Tuning an antibody Fv against a bacterial STAS domain-containing protein

The target, a bacterial STAS domain-containing protein or one domain of it, has this sequence: MVEVSVEENSVNIKGNIKSIDDYLAVKKSLQDLTDSGCRSIEVCFTDSVSITSSIIGFMLKLINVDKIDLRVSAGDKKLVSLLEELELSRIFQVREL

The starting antibody Fv is: VH: EVQLQQSGAELVKPGASVKLSCTASGFSFLGYFFHWVKQRPEQGLEWIGRILTGSGSTKYDPKFQGKATITADTSSNTAYLQLSSLTSEDTAVYYCARGFDLEYWGQGTTLTVSS VL: DIVLTQSQKFMSTSVGDRVSVTCKASQNVDDFLAWYQQKPGQSPKALIYSAFFRYSGVPDRFTGSGSGTDFTLTISNVQSEDLAEYFCQQYLKPPFTFGGGTKLEIK

Co-folded model of the target and the binder:
Amino acid sequence: MVEVSVEENSVNIKGNIKSIDDYLAVKKSLQDLTDSGCRSIEVCFTDSVSITSSIIGFMLKLINVDKIDLRVSAGDKKLVSLLEELELSRIFQVREL
Amino acid sequence: EVQLQQSGAELVKPGASVKLSCTASGFSFLGYFFHWVKQRPEQGLEWIGRILTGSGSTKYDPKFQGKATITADTSSNTAYLQLSSLTSEDTAVYYCARGFDLEYWGQGTTLTVSS
Amino acid sequence: DIVLTQSQKFMSTSVGDRVSVTCKASQNVDDFLAWYQQKPGQSPKALIYSAFFRYSGVPDRFTGSGSGTDFTLTISNVQSEDLAEYFCQQYLKPPFTFGGGTKLEIK
């Protein structure tokens, strides 16, 4: 199970997003921030080694449609490498924790 | 109303080059992946490559390295596919598609390479 | 390259039936699997992304399932307008590859 917590403009994710319920939990946390007027969001994957295409798609929508300044922080080098291979490092402004 | 409008059919001779276009409307052009896909009846759908607009970063199927060049022009909201040294093997329908997951597709451009 | 195999090239069914189109990847693609419908003379239409999710406007009789290497597109209550070829496609690792297609005939 993924653990999702919110602190100010940051969504902190522990574990891997695997199920539809995991996706919905992450999506809700991000949507709640944008609904509250937040225009700059940091998404922190503290120990995730993978990411689903559905979360990628949702984050791209926030950037491209909703014009959110979205940044991704990743604690595991496997996720950093995956995002680089997918050519998402610049779009998500990826930083290694 | 995302729309991808592709250029018209082309009839070209072997050895020539051609540049196909895909003009985007209904969304902000920068920050999207644009893909090119080749379709022949016997070989099905083949991914040629993609460009990330804004950065200009490209990625190609190795089979199309040297054959295909993908570019984009932000002033005209247009992605391009250039095919060089044309042979009969290049006769196909060519599609552009937008998205990380190829959500939106153009109508296709038929290329015929014939002497 | 990741090879996607659609083992049945042709399927025949009747209006109201339930059919399943399968797709097997030669290696793990997680949920980076899409399904497309192509009607004769038309460009592909996106049906499913992330193995499960329908694009906007896609009827809910189309459902996607599976992950990793084994994927299924299920069409329940088949309609006459579902006459088409169906393709799976992986978008995890370039070159992005398509299945060979499954042609669905009605009646």

Binder residues carry H: for the heavy chain or L: for the light, and target residues have no prefix. Numbering runs sequentially along each chain. All structures and outcomes here are a model's predictions, not laboratory measurements.

The site is mostly helical. The light chain meets a polar stretch, Thr52, Ser53 and Ser54, along with Ile20 and Tyr23. CDR-H3 lies against the hydrophobic Ile56, Leu60, Leu86 and Leu88, while the other heavy-chain loops reach Asn64, Glu87 and Ile91. Each design is built from the best so far, the incumbent, and compared with it.

The first replacement is L:S50R, in CDR-L2, where the serine hydrogen-bonds to Ser53 and the backbone of Ser54. The design ranks far worse than the start and is dropped. The model cannot place the antibody reliably, perhaps because arginine is too long for a position so near the target's backbone.

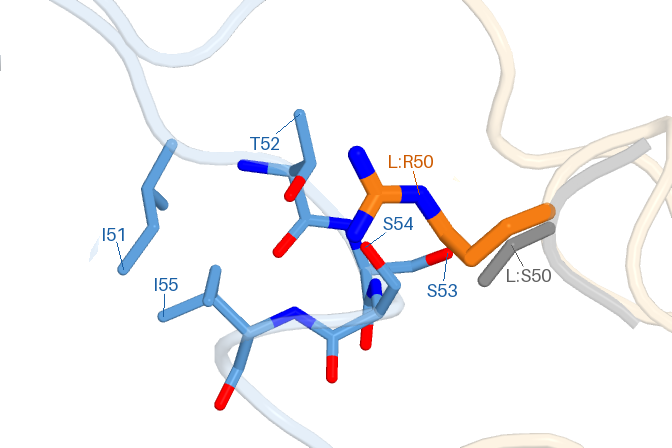
L:S50R is overlaid on the earlier pose, with the old side chain gray, the new one orange and target residues Ile51 to Ile55 blue. Here and below, any dashes link polar atoms that lie close in one sampled model; only those that persist from model to model count as bonds in the text.

H:F100R/L:D31K/L:Y91R alters three loops. H:Phe100 rests on the hydrophobic patch, L:Asp31 touches Thr52 and hydrogen-bonds to Ser53, and L:Tyr91 also bonds to Ser53. The combination is predicted to be severely damaging, so the start remains the incumbent. No dependable pose emerges. Burying positive charges against uncharged residues is probably costly, though the blame cannot be divided.

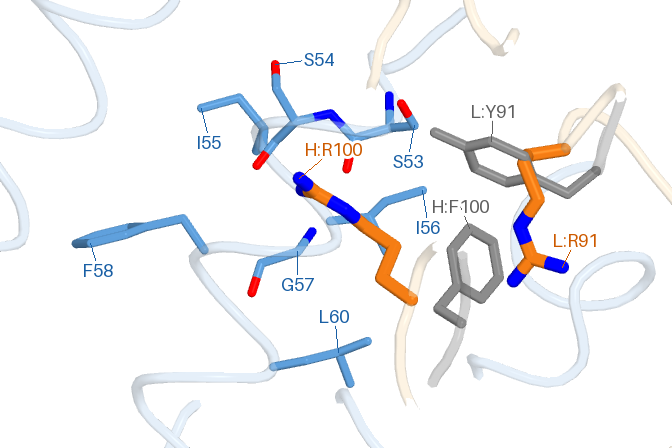
H:F100R and L:Y91R are overlaid on the earlier pose near Ser53, Ile56 and Leu60.

In L:F53L, the outgoing CDR-L2 phenylalanine contacts Ile20, Tyr23 and Ser54. This design ranks better and becomes the incumbent. Leucine keeps Tyr23 and Ser54 but gives up Ile20. Nearby, L:Asp31 gains a hydrogen bond to the Ser54 backbone and L:Ser50 settles against Ser53, while H:Gly31 loses its backbone bond to Asn64. A smaller hydrophobic side chain may let the light chain sit closer to the two serines.

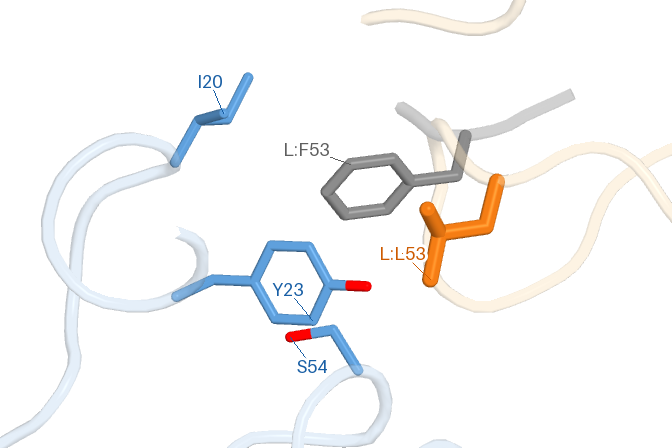
L:F53L is shown with Ile20, Tyr23 and Ser54.

Next comes L:D31W in CDR-L1. The aspartate now lies against Thr52 and Ser53 and hydrogen-bonds to the backbones of Ser53 and Ser54. By the score the design is far inferior, and it is discarded. Its binding pose is uncertain. A carboxylate can accept hydrogen bonds from backbone amides, whereas an indole cannot do that job and probably crowds the site.

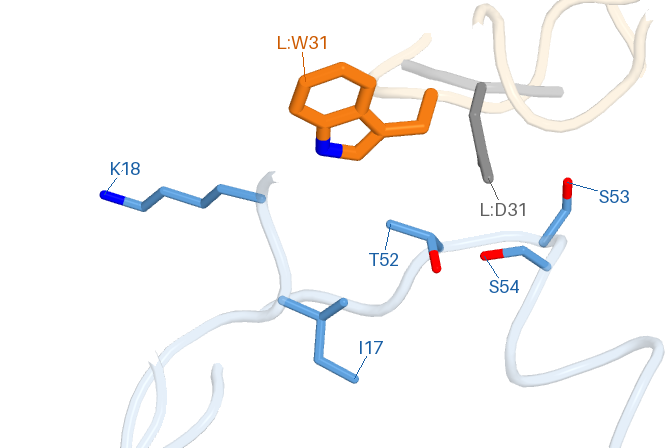
L:D31W appears beside Ile17, Lys18 and Thr52 to Ser54.

H:K59N/L:D31F/L:F32T changes the same aspartate, a lysine that touches Glu87, and a phenylalanine spanning Thr52, Ser53, Ile56 and Leu86. It ranks far worse, leaving the incumbent in place. The model finds no trustworthy arrangement. Losing both the aspartate's hydrogen bonds and the ring that links the polar and hydrophobic patches is a plausible cause.

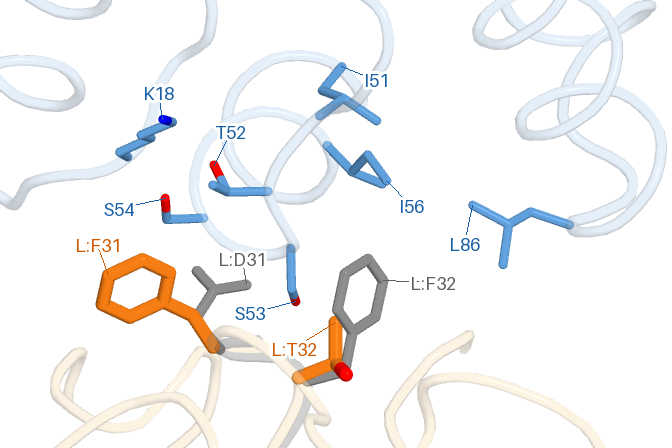
L:D31F and L:F32T are overlaid on the earlier pose near Thr52, Ser53, Ile56 and Leu86.

H:G54S replaces a CDR-H2 glycine that has no consistent contact with the target. The result is superior by the score, so H:Ser54 joins L:Leu53 in the incumbent. The serine makes no consistent contact either, and the interface does not explain the gain.

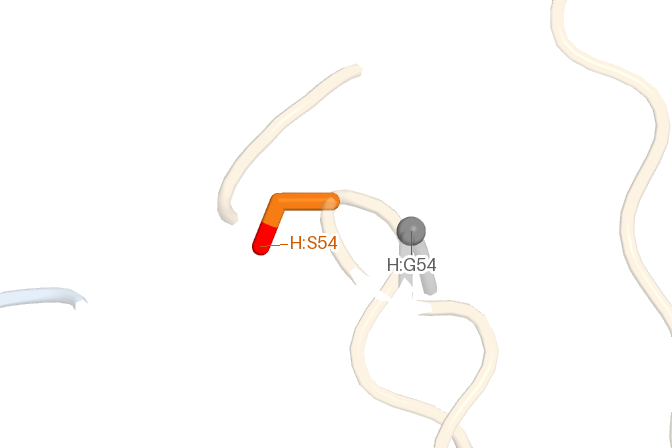
H:G54S is shown with no target residue near enough to draw.

In H:G31P/H:Y32W/L:D31L, the original glycine grazes Asn64 and Ile91, the tyrosine leans on Asn64, and the aspartate holds the backbone at Ser53 and Ser54. The set is predicted to be highly damaging and is not kept. No reliable complex is modelled. Leucine cannot supply the aspartate's hydrogen bonds, and proline or tryptophan might also distort CDR-H1.

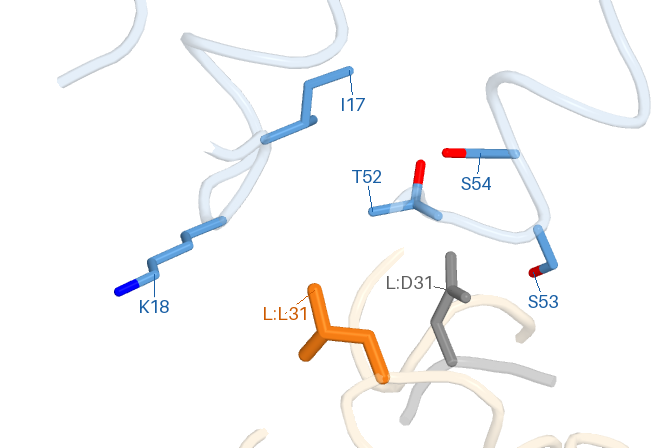
L:D31L is drawn with Ile17, Lys18 and Thr52 to Ser54.

H:L30I exchanges a CDR-H1 leucine with no lasting target contact for its isomer. The design ranks about level with the incumbent and is not adopted. Isoleucine likewise stays off the target, which probably explains why the different branching matters little.

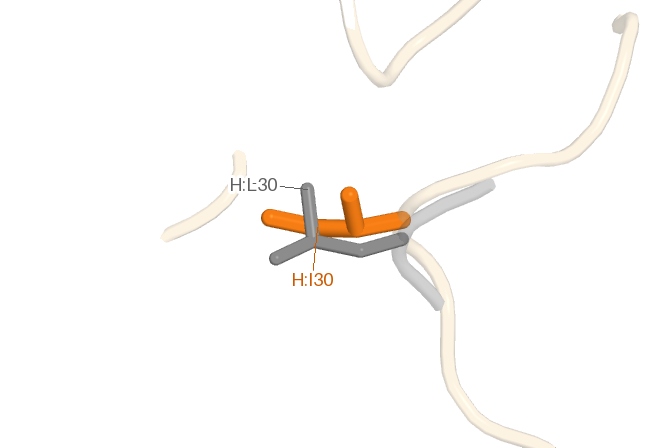
H:L30I appears without target residues, none being close enough.

H:F100L acts on CDR-H3 alone, where the ring contacts Ile56, Leu60, Leu86 and Leu88. It ranks far worse, and phenylalanine stays. Leucine reaches only Ile56. Although H:Gly31 regains its bond to Asn64 and L:Tyr49 meets Ser54, L:Asp31 loses its bond to Ser54 and L:Phe32 leaves Thr52. Hydrophobicity alone seems insufficient here: the patch appears to need the breadth of the ring.

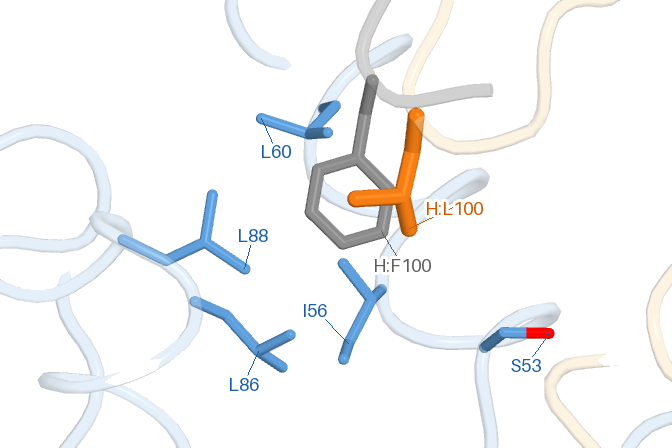
H:F100L is shown among Ser53, Ile56, Leu60, Leu86 and Leu88.

H:L52E/H:F100M/L:L53I replaces that ring again, together with the leucine on Ile91 and the leucine on Tyr23 and Ser54. The score puts it far below the incumbent, and it is set aside. H:Met100 retains only Ile56, H:Glu52 loses Ile91, and L:Ile53 keeps both partners. H:Arg50 also loses its bond to the Leu86 backbone, and L:Phe52 parts from Tyr23 and Ser54. Reduced hydrophobic coverage is a likely cause, with methionine echoing leucine at H:100, but no replacement is isolated.

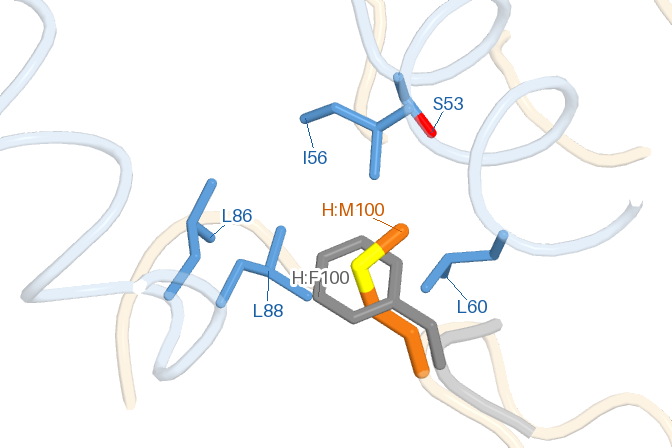
H:F100M is drawn with Ser53, Ile56, Leu60, Leu86 and Leu88.

With L:Y91I, the residue removed is a CDR-L3 tyrosine that both presses on Ser53 and hydrogen-bonds to it. The change is predicted to be very damaging and is rejected. Isoleucine only brushes Ser53 and Leu86. L:Phe32 picks up Ile51, but L:Asp31 and L:Ser50 no longer lie against Ser53, and the aspartate's bond to Ser54 disappears. The tyrosine's reach and hydroxyl may support the whole polar network.

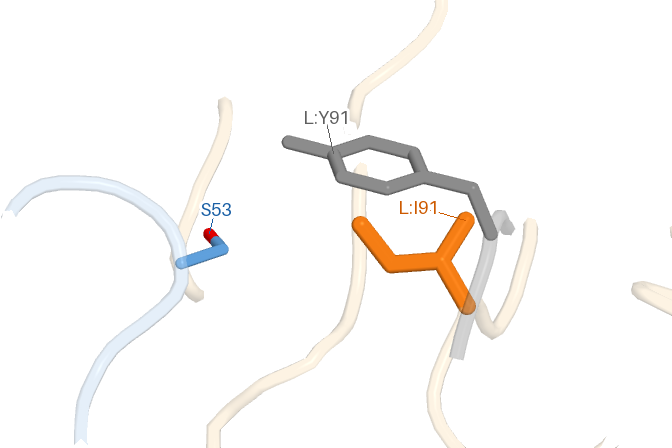
L:Y91I is shown next to Ser53.

L:D31I/L:F52W/L:L53K involves the backbone-binding aspartate and two CDR-L2 residues on Tyr23 and Ser54, of which L:Phe52 also touches Ile20. The design ranks far worse and goes no further. Without a credible pose, new contacts cannot be read. Isoleucine's inability to replace the aspartate's bonds may be enough, though added bulk and charge near Tyr23 could contribute.

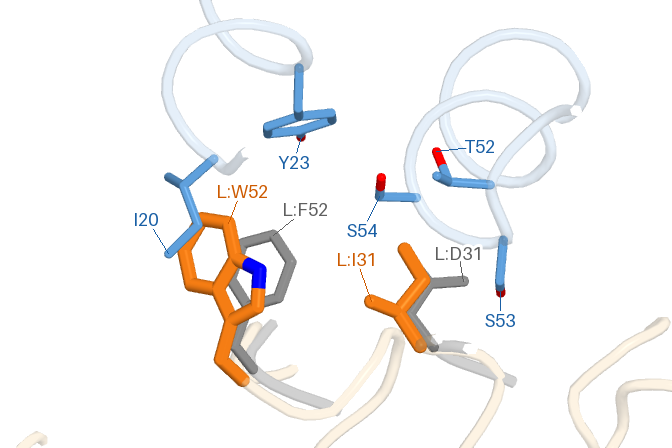
L:D31I and L:F52W are overlaid on the earlier pose with Ile20, Tyr23 and Thr52 to Ser54.

H:Y32D/L:D31N/L:S50T changes the tyrosine on Asn64 and two residues that hydrogen-bond to Ser53 and Ser54. It is far inferior by the score, so the incumbent stands. H:Asp32 scarcely reaches Asn64, and L:Asn31 merely grazes Thr52. L:Thr50 keeps bonds to both serines and touches Thr52. L:Phe32 loses Thr52, and L:Phe52 loses Tyr23 and Ser54, while CDR-H1 gains contacts with Asn64, Val65 and Lys67. Those gains apparently cannot offset a loosened light chain. Even asparagine fails to reproduce the aspartate's bonds, at least in this combination.

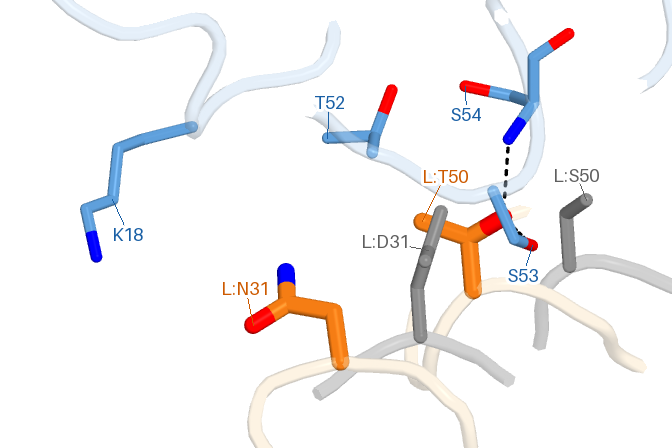
L:S50T and L:D31N appear with Lys18 and Thr52 to Ser54.

In H:L52N/L:D31H/L:Y91Q, the old leucine contacts Ile91, the aspartate bonds to Ser53 and Ser54, and the tyrosine bonds to Ser53. The prediction is of severe damage, and none is retained. The pose is unresolved. All three new side chains can form hydrogen bonds, which suggests that polarity does not substitute for the original shapes and charge.

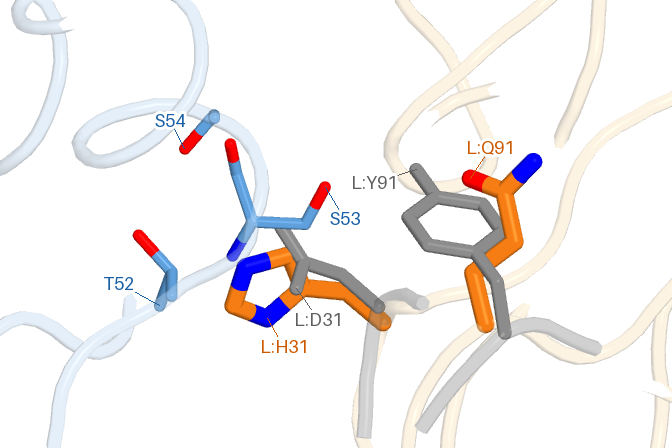
L:D31H and L:Y91Q are overlaid on the earlier pose beside Thr52, Ser53 and Ser54.

H:S28D/H:G31N/L:Y55Q replaces a serine that brushes Lys67, a glycine that brushes Asn64 and Ile91, and a tyrosine with no regular target contact. The design ranks better, and all three enter the incumbent. H:Asp28 forms a salt bridge with Lys67, H:Asn31 bonds to Asn64 through its own backbone, and L:Gln55 stays off the target. The new charge pair is a plausible source of the gain, but the individual contributions are unknown.

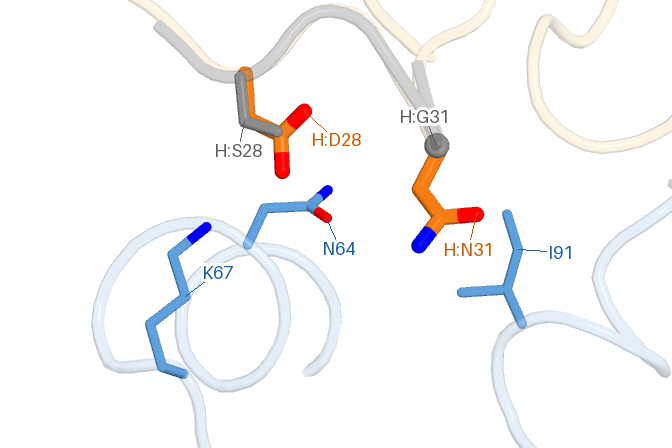
H:G31N and H:S28D are shown with Asn64, Lys67 and Ile91.

H:E103D shortens a CDR-H3 glutamate that has no stable partner on the target. It is predicted to be tolerated, with no clear advantage, and the incumbent is unchanged. Aspartate finds no partner either and preserves the charge, so the interface probably sees little difference.

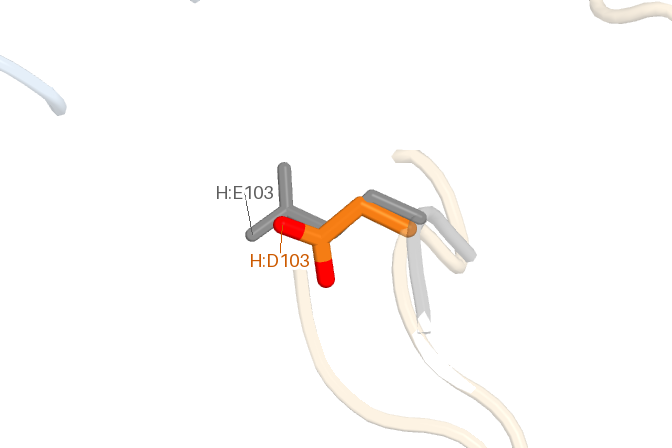
H:E103D is shown with no target residue within drawing range.

H:L30I/L:D30S/L:Q55E alters a leucine that now grazes Asn64 and two light-chain residues without consistent contacts. The ranking is essentially unchanged, so these are not carried forward. L:Ser30 lightly touches Thr52, while H:Ile30 and L:Glu55 hold no steady contact. These positions seem too peripheral for such changes to count for much.

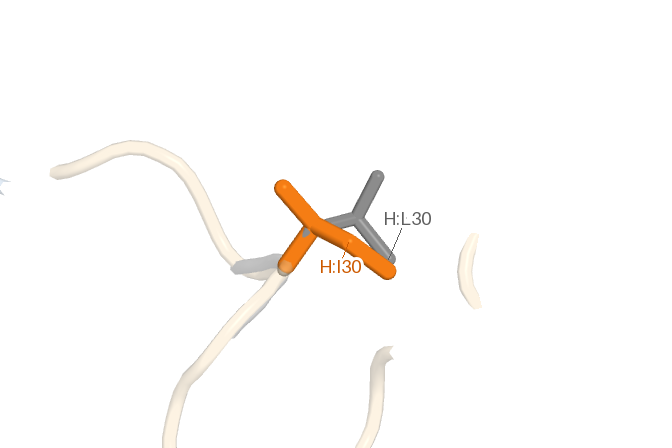
H:L30I is drawn alone, with no target residue close by.

The best design overall carries H:S28D/H:G31N/H:G54S/L:F53L/L:Y55Q. It ranks far better than the start, and its interface is predicted with confidence. Its sequence is: VH: EVQLQQSGAELVKPGASVKLSCTASGFDFLNYFFHWVKQRPEQGLEWIGRILTSSGSTKYDPKFQGKATITADTSSNTAYLQLSSLTSEDTAVYYCARGFDLEYWGQGTTLTVSS VL: DIVLTQSQKFMSTSVGDRVSVTCKASQNVDDFLAWYQQKPGQSPKALIYSAFLRQSGVPDRFTGSGSGTDFTLTISNVQSEDLAEYFCQQYLKPPFTFGGGTKLEIK

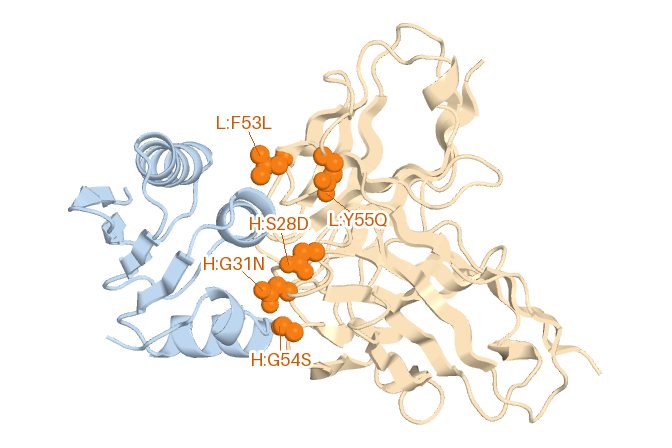
The final complex shows the target in pale blue, the binder in pale orange and the side chains that differ from the start as orange spheres.

Against this target, the predictions favor two anchors. One is a broad aromatic side chain, H:Phe100, across Ile56, Leu60, Leu86 and Leu88, a patch that leucine and methionine cover poorly. The other is a close-fitting hydrogen-bond network around Ser53 and Ser54, made by the carboxylate of L:Asp31, the small L:Ser50 and the long, hydroxyl-tipped L:Tyr91. Every design that changes one of these four positions ranks far worse, and each has a single replacement that does so alone.

Around the anchors, the predictions prefer leucine to phenylalanine at L:53 and, for no evident contact reason, serine to glycine at H:54. They also favor the group that pairs an acidic H:Asp28 with Lys67 and puts H:Asn31 by Asn64. The best design keeps hydrophobic contacts from L:Phe32, L:Phe52, H:Phe33 and H:Leu52, plus the salt bridge from H:Arg50 to Glu87, although none of these is tested alone. The changes to avoid are bulk or positive charge crowded against the target's serines, loss of the hydrogen bonds to them, and loss of the ring over the hydrophobic patch. Predicted binding improves when the anchors stay intact and the surrounding positions are adjusted.